# A Surface Both Aromatic and Basic: Designing a Binder for a WYL Domain

How does a small protein hold a surface that is greasy in one spot and positively charged in the next? The target here, a WYL domain-containing protein from Alphaproteobacteria, poses that problem. Structures and outcomes alike are computed, not measured, and the predictions could be wrong.

Target sequence: MEELICKAIQRRTRISFMYKGVRREVEPHLLGYDFRGKLTLSAWQLQGNSEEGFRNFHISEIAGIARGLIGFPRPRPGYNPNDQTIPQVVCRLGLHQVT

Starting binder sequence: NPAPLPDDPEYEQERRAFLRFRRRQRAAGRGGMSPLELIAAFQPDARRVRRARRARGETPEQAIRREAQ

In silico complex, binder last:
């Protein structure tokens, strides 16, 4: 799962998965170990259980992950590549724009 | 930016506690900790051991002997 997520971050493609009984569609921005030592995806949720915006997902609770066909050209507003609550980064979205 | 909210009612409290813990390590001259060391030091087990050790005034050598029993 980690490799799939990092590729989606690098290629800036949307992904979908089941999380806590709800299907999510997200734009993956950062993958790393959080303050609890859990491998965590920080992503912009487009569709799910609440309003659009950044969410953290513990990847151990992700099921049915798939890459989508839709890309995203730039980081979403409020992206923090130096999130102090995810101290050990595995991979993250760069700040440069992809055209 | 607020941290994303998982379905965990204690998450926000622990997030704030971690940020306070991180500031305390820096203020105490331990700001050179690696990210993995910082995470490990914050875990409940590690915090519990340090709290108990400080309460007893136990040295690292004494802790090693106790754990070996």
């Amino acid at each position: 799962m980690e490799e799939l997520i990092c590729k989606a971050i690098q290629r800036r493609t949307r992904i979908s998965f089941m999380y806590k009984g709800v299907r999510r569609e997200v734009e993956p921005h950062l993958l790393g170990y959080d303050f609890r030592g859990k491998l965590t995806l920080s992503a912009w949720q487009l569709q799910g259980n609440s309003e659009e915006g950044f969410r953290n997902f513990h990847i151990s609770e992700i099921a049915g992950i798939a890459r989508g066909l839709i890309g995203f050209p730039r980081p979403r507003p409020g992206y923090n590549p130096n999130d102090q609550t995810i101290p050990q980064v595995v991979c993250r979205l760069g700040l440069h724009q992809v055209t | 930016n607020p941290a994303p909210l998982p379905d965990d009612p204690e998450y926000e409290q622990e997030r704030r506690a971690f940020l306070r813990f991180r500031r305390r390590q820096r203020a105490a001259g331990r700001g050179g900790m690696s990210p993995l060391e910082l995470i490990a030091a914050f875990q409940p087990d590690a915090r519990r051991v340090r709290r108990a050790r400080r309460a007893r005034g136990e040295t690292p050598e004494q802790a090693i002997r106790r754990e070996a029993q």

The target site combines aromatic side chains (Y33, F35, F57, H58), basic ones (K20, R36, R55) and an edge of T85, P87 and Q88. The binder is a minibinder of 69 residues that meets it with an N-terminal loop and two helices. In the starting model, the binder's Y11, E14, R15, F18 and F42 all touch the target's F35, while its D8 and E14 form salt bridges with the target's R36. Each candidate below changes the incumbent, the best design so far.

## D8→W

This mutation, in the binder's N-terminal loop, leaves the computed ranking about where it was, and the incumbent stays. D8 forms a salt bridge with the target's R36. W8 gives up that charge pair and lies against F35, R36 and H58 instead. Broad aromatic contact may roughly repay the lost ion pair. Binder residues L36 and I64 also gain contacts with the target's Y33.

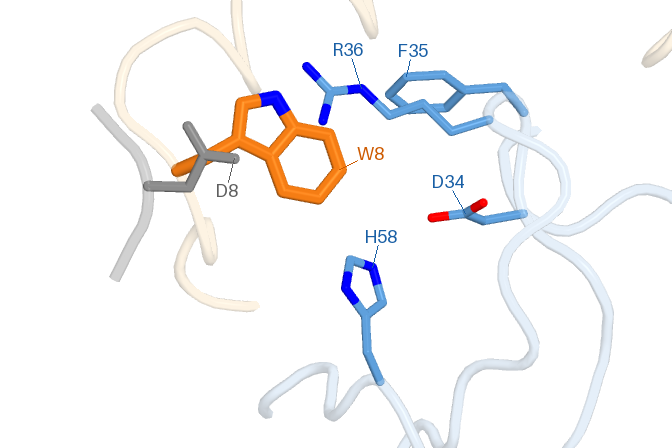
D8→W in close-up, with the old side chain in gray, the new one in orange and target residues D34, F35, R36 and H58 in blue. Throughout, dashed lines are the polar contacts of just the one model drawn; some don't hold up in repeat predictions, and the text doesn't count them.

## F42→L

On the binder's second helix, F42→L ranks far lower, so it is dropped. F42 rests against the target's F35, one aromatic ring near another. The model of the leucine variant is too uncertain to say what L42 touches. A plausible reading is that a smaller side chain without a ring cannot replace phenylalanine here.

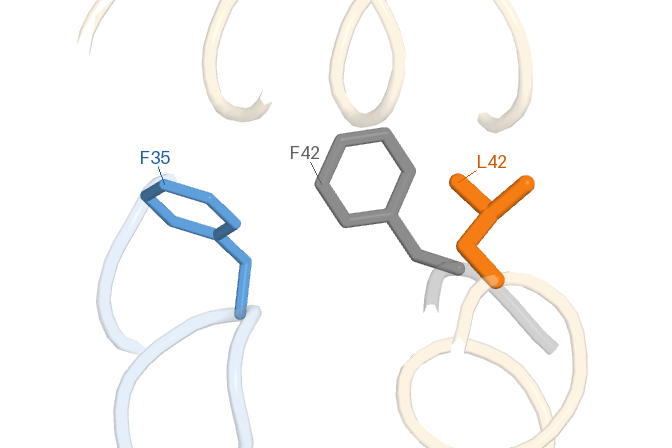
F42→L in close-up beside the target's F35.

## Y11→L

The modelled interaction gets weaker with this change on the first helix, and the incumbent is kept. Y11 is another of the binder residues that lean on the target's F35. Leucine removes both the ring and the hydroxyl group, and either loss could matter. Here too the variant's placement is unreliable, so its contacts cannot settle the question.

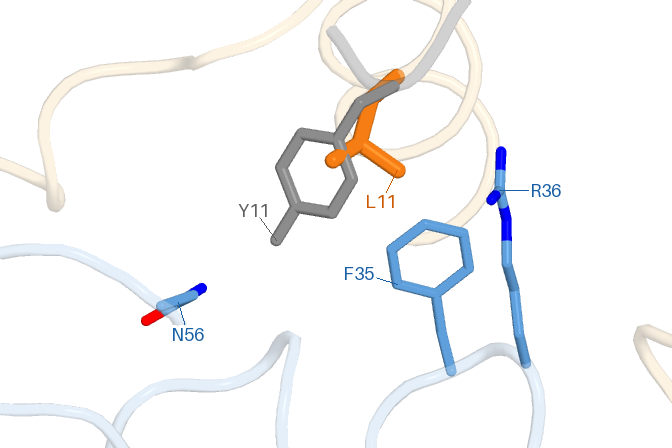
Y11→L in close-up, with target residues F35, R36 and N56.

## L5→F

Computed binding goes up with this loop mutation, and F5 is carried forward. L5 has no lasting contact with the target; F5 reaches N56, F57 and H58. An aromatic side chain probably suits this partly aromatic pocket. The neighbouring loop residues draw in as well: P2 and P6 touch the target's R55, and the backbones of the binder's P4 and the target's N56 share a hydrogen bond.

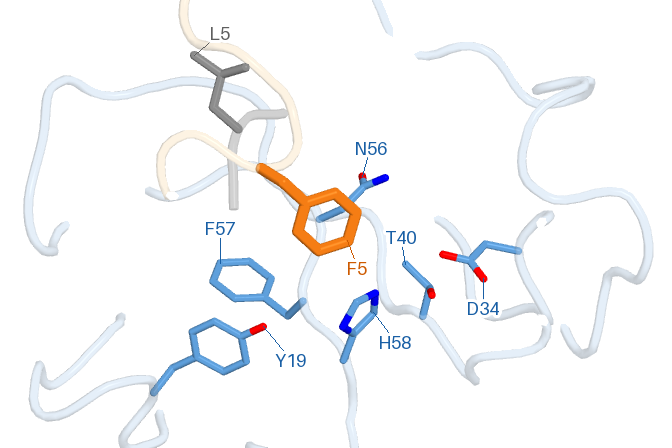
L5→F in close-up, with target residues Y19, D34, T40, N56, F57 and H58.

## R22→L

With F5 in place, R22→L on the first helix ranks higher again and becomes part of the incumbent. Both the arginine and the leucine lie against the target's Q84, so the contact partner is unchanged. What differs is the charge: R22 has no acidic partner among its modelled contacts, and a neutral side chain may be less costly to bury. F5 also gains contact with T40, while the binder's Q43 loses its contact with R36.

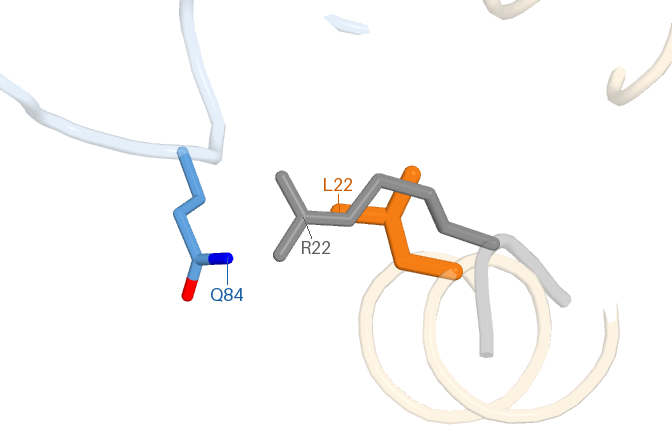
R22→L in close-up beside the target's Q84.

## P6→E

This loop candidate comes out level with the incumbent, which stays. P6 has no lasting target contact in the current model. E6 makes a salt bridge with the target's R24 and a hydrogen bond to N49, which looks like a clear gain on a basic surface. Yet the ranking hardly moves. The binder's F18 loses its contact with T85, which may offset part of the benefit.

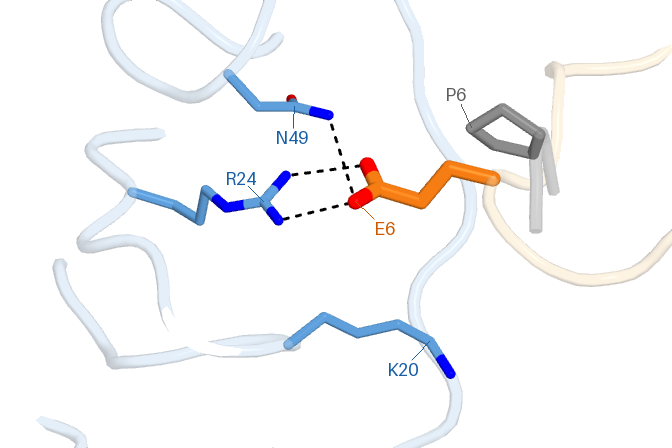
P6→E in close-up, with target residues K20, R24 and N49.

## P35→V

At the start of the second helix, P35→V is far inferior by the score and is not kept. P35 touches the target's P87 and Q88; V35 keeps only P87. Losses spread beyond the site: D8 no longer pairs with R36, F18 leaves P87 and L36 leaves Q88. Y11 gains a hydrogen bond to the target's D34 and contact with H58, but this does not make up the difference. Proline's rigidity may help hold the binder in place.

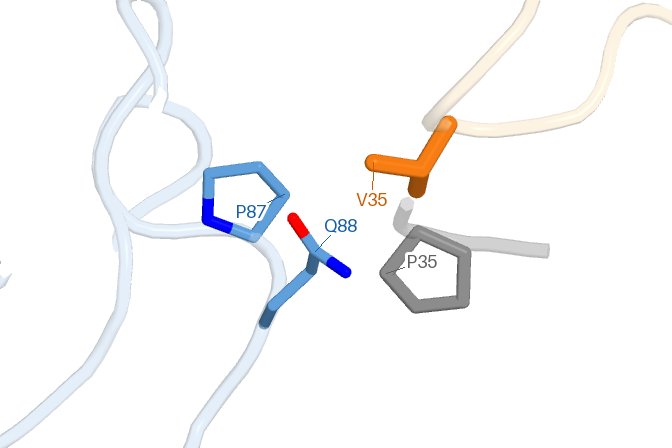
P35→V in close-up, with target residues P87 and Q88.

## F42→L, on the updated incumbent

The same mutation is now tried in a binder carrying F5 and L22, and it again ranks far worse. The incumbent keeps F42 and its contact with the target's F35. Once more the leucine variant has no dependable model. The repeat suggests that the need for phenylalanine does not depend on the original residues at positions 5 and 22.

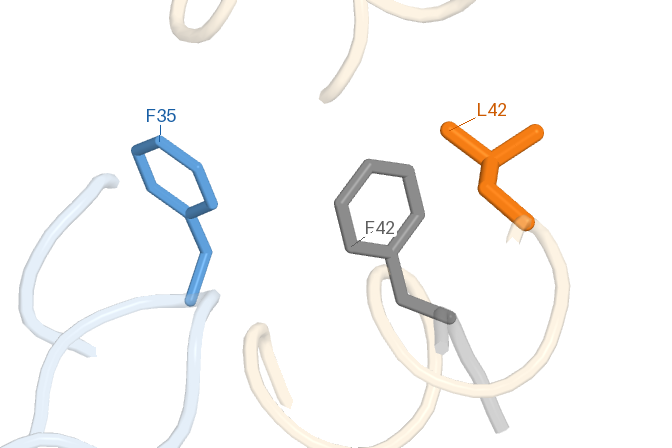
F42→L in close-up, laid onto the earlier design's pose, with the target's F35.

## L22→M

Exchanging one neutral, largely nonpolar side chain for another on the first helix makes essentially no difference to the ranking, and L22 stays. Both residues lie against the target's Q84. Their similar size and polarity probably explain the tie.

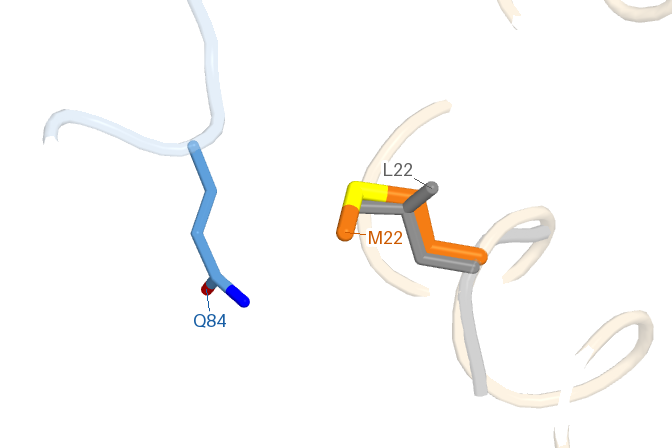
L22→M in close-up beside the target's Q84.

## R15→M

Also on the first helix, R15→M is inferior by the score, and the arginine is retained. M15 still touches the target's F35 and T85, just as R15 does, so the local contacts do not explain the drop. Elsewhere, F5 loses T40 and F18 loses T85. Losing the positive charge may matter, but no contact in the model shows how.

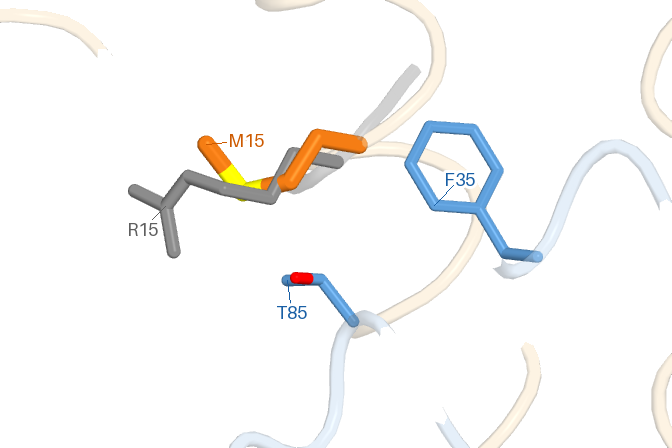
R15→M in close-up, with target residues F35 and T85.

## P35→L

A larger aliphatic residue at the start of helix two also weakens the modelled interaction, though less drastically than valine did, and P35 remains. L35 keeps contact with the target's P87 but loses Q88. The binder's D7 gains a salt bridge with R24, and Y11 again reaches D34 and H58. Against that, D8 loses R36 and F5 loses T40 and F57. Greater bulk does not restore what proline provides, which fits a role for its rigidity.

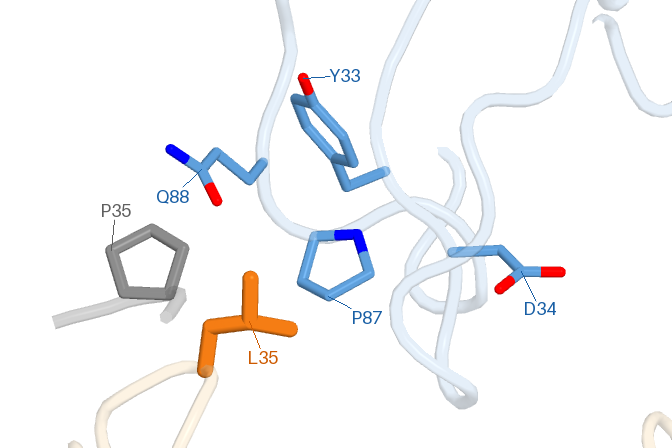
P35→L in close-up, with target residues Y33, D34, P87 and Q88.

## F5→I

Returning the loop position to an aliphatic residue ranks lower, and F5 is kept. F5 sits among the target's T40, N56, F57 and H58. I5 shifts to E51 and R55, with a backbone-to-backbone hydrogen bond to F54. The P4 backbone bond to N56 and the D8 salt bridge with R36 both disappear. Isoleucine, lacking a ring, probably fits the aromatic pocket less well.

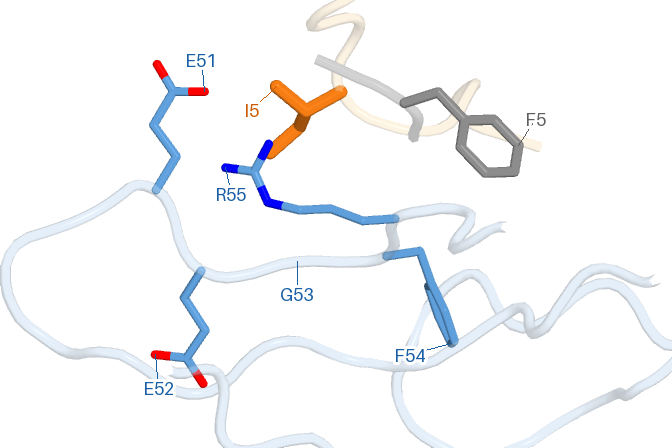
F5→I in close-up, with the old binder laid onto the new pose and target residues E51, E52, G53, F54 and R55.

## Q43→N

Shortening this second-helix side chain sends computed binding far down, and the incumbent is unchanged. The side chain of Q43 hydrogen-bonds to the backbone of the target's F35. N43 carries the same amide group on a shorter chain and has only marginal contact with F35 and R36. The likely reason is reach.

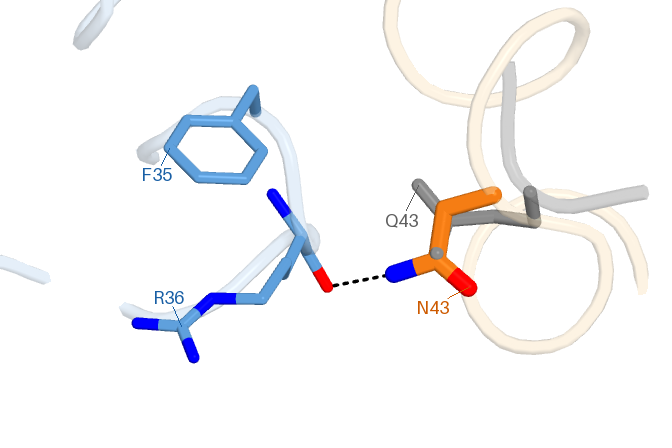
Q43→N in close-up, with target residues F35 and R36.

## D8→E

Keeping the charge but lengthening the side chain ranks worse, so D8 stays. E8 preserves the salt bridge with the target's R36 and adds a hydrogen bond to H58. It also comes close to the target's E61, another negative charge, and that repulsion may count against it. F5 loses T40 and F18 loses T85 in the same model.

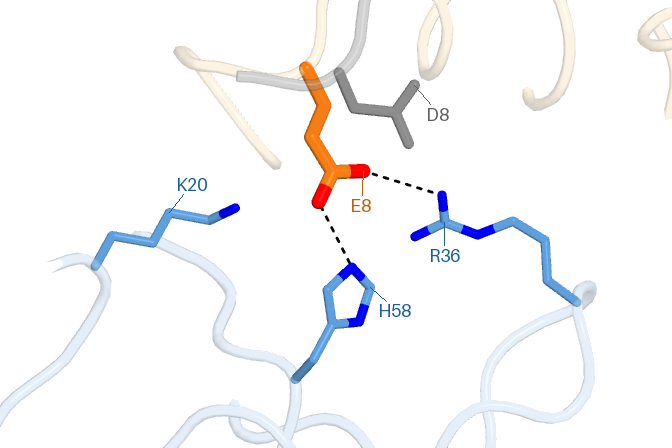
D8→E in close-up, with target residues K20, R36 and H58.

## E14→L

This first-helix mutation ranks better, and L14 joins the incumbent. E14 touches the target's F35 and forms a salt bridge with R36; L14 gives up the salt bridge and keeps F35. A nonpolar side chain probably suits the aromatic F35 better, and D8 still pairs with R36. Q43 gains contact with R36, while F18 loses T85.

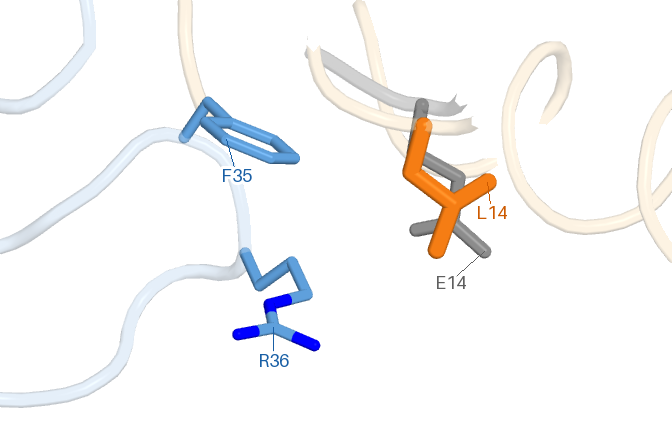
E14→L in close-up, with target residues F35 and R36.

## P6→M

In the loop, P6→M is far worse by the score and is rejected. In the current model P6 rests against the target's R55, whereas M6 has no lasting contact. Q43 also loses its contact with R36. A flexible side chain in place of a rigid one may loosen this stretch of loop, though the few contacts lost seem small beside so large a drop.

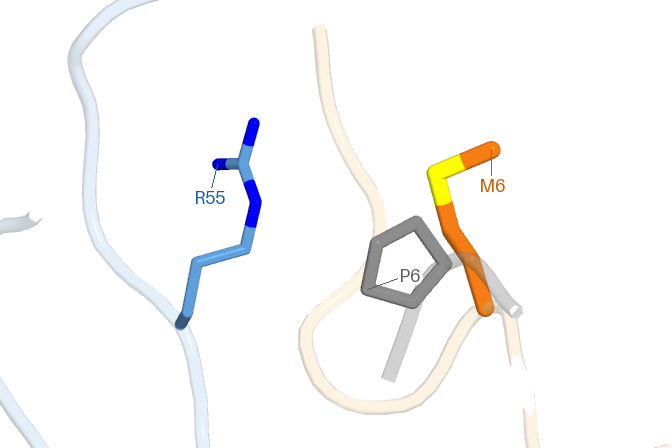
P6→M in close-up beside the target's R55.

## The final design

The best design overall carries L5→F/R22→L/E14→L, and it ranks far better than the starting binder.

Final binder sequence: NPAPFPDDPEYEQLRRAFLRFLRRQRAAGRGGMSPLELIAAFQPDARRVRRARRARGETPEQAIRREAQ

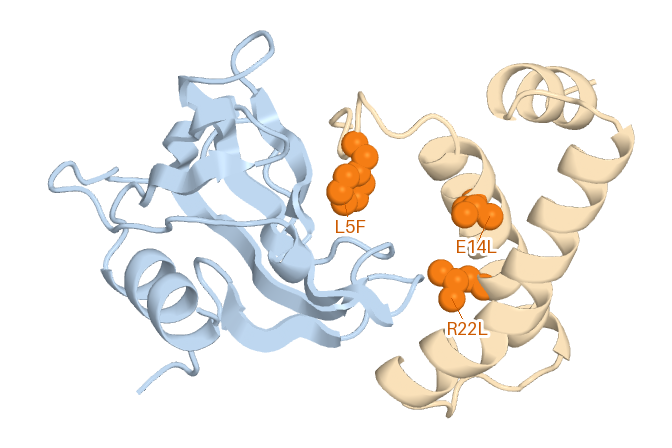
The whole final complex, with the target in pale blue, the binder in pale orange and the side chains that differ from the start as orange spheres.

## What this target wants from a binder

The predictions favor a binder organized around the target's F35. Position 42 should stay phenylalanine, since leucine fails in both backgrounds, and tyrosine is preferred to leucine at position 11. At position 14, leucine is favored over glutamate, even at the cost of a salt bridge.

In the loop, position 5 calls for an aromatic side chain near N56, F57 and H58: phenylalanine outranks both leucine and isoleucine. At position 8, aspartate pairs with R36 and is preferred to the longer glutamate. Tryptophan matched it, but only in the starting background. Proline at position 6 is a sound choice; glutamate ties with it, while methionine does badly.

On the helices, position 22 favors a neutral side chain against Q84, with leucine and methionine equivalent. Arginine is preferred to methionine at position 15, for reasons the contacts leave open. Position 35 wants proline beside P87 and Q88, and position 43 needs glutamine's full length to reach the F35 backbone.

What to avoid follows from this: aliphatic replacements for the aromatic residues at 5, 11 and 42, substitutions of P35, and a shortened Q43. A new polar contact is no guarantee either. Several candidates gained salt bridges or hydrogen bonds without ranking higher, so each is best weighed against the contacts lost elsewhere.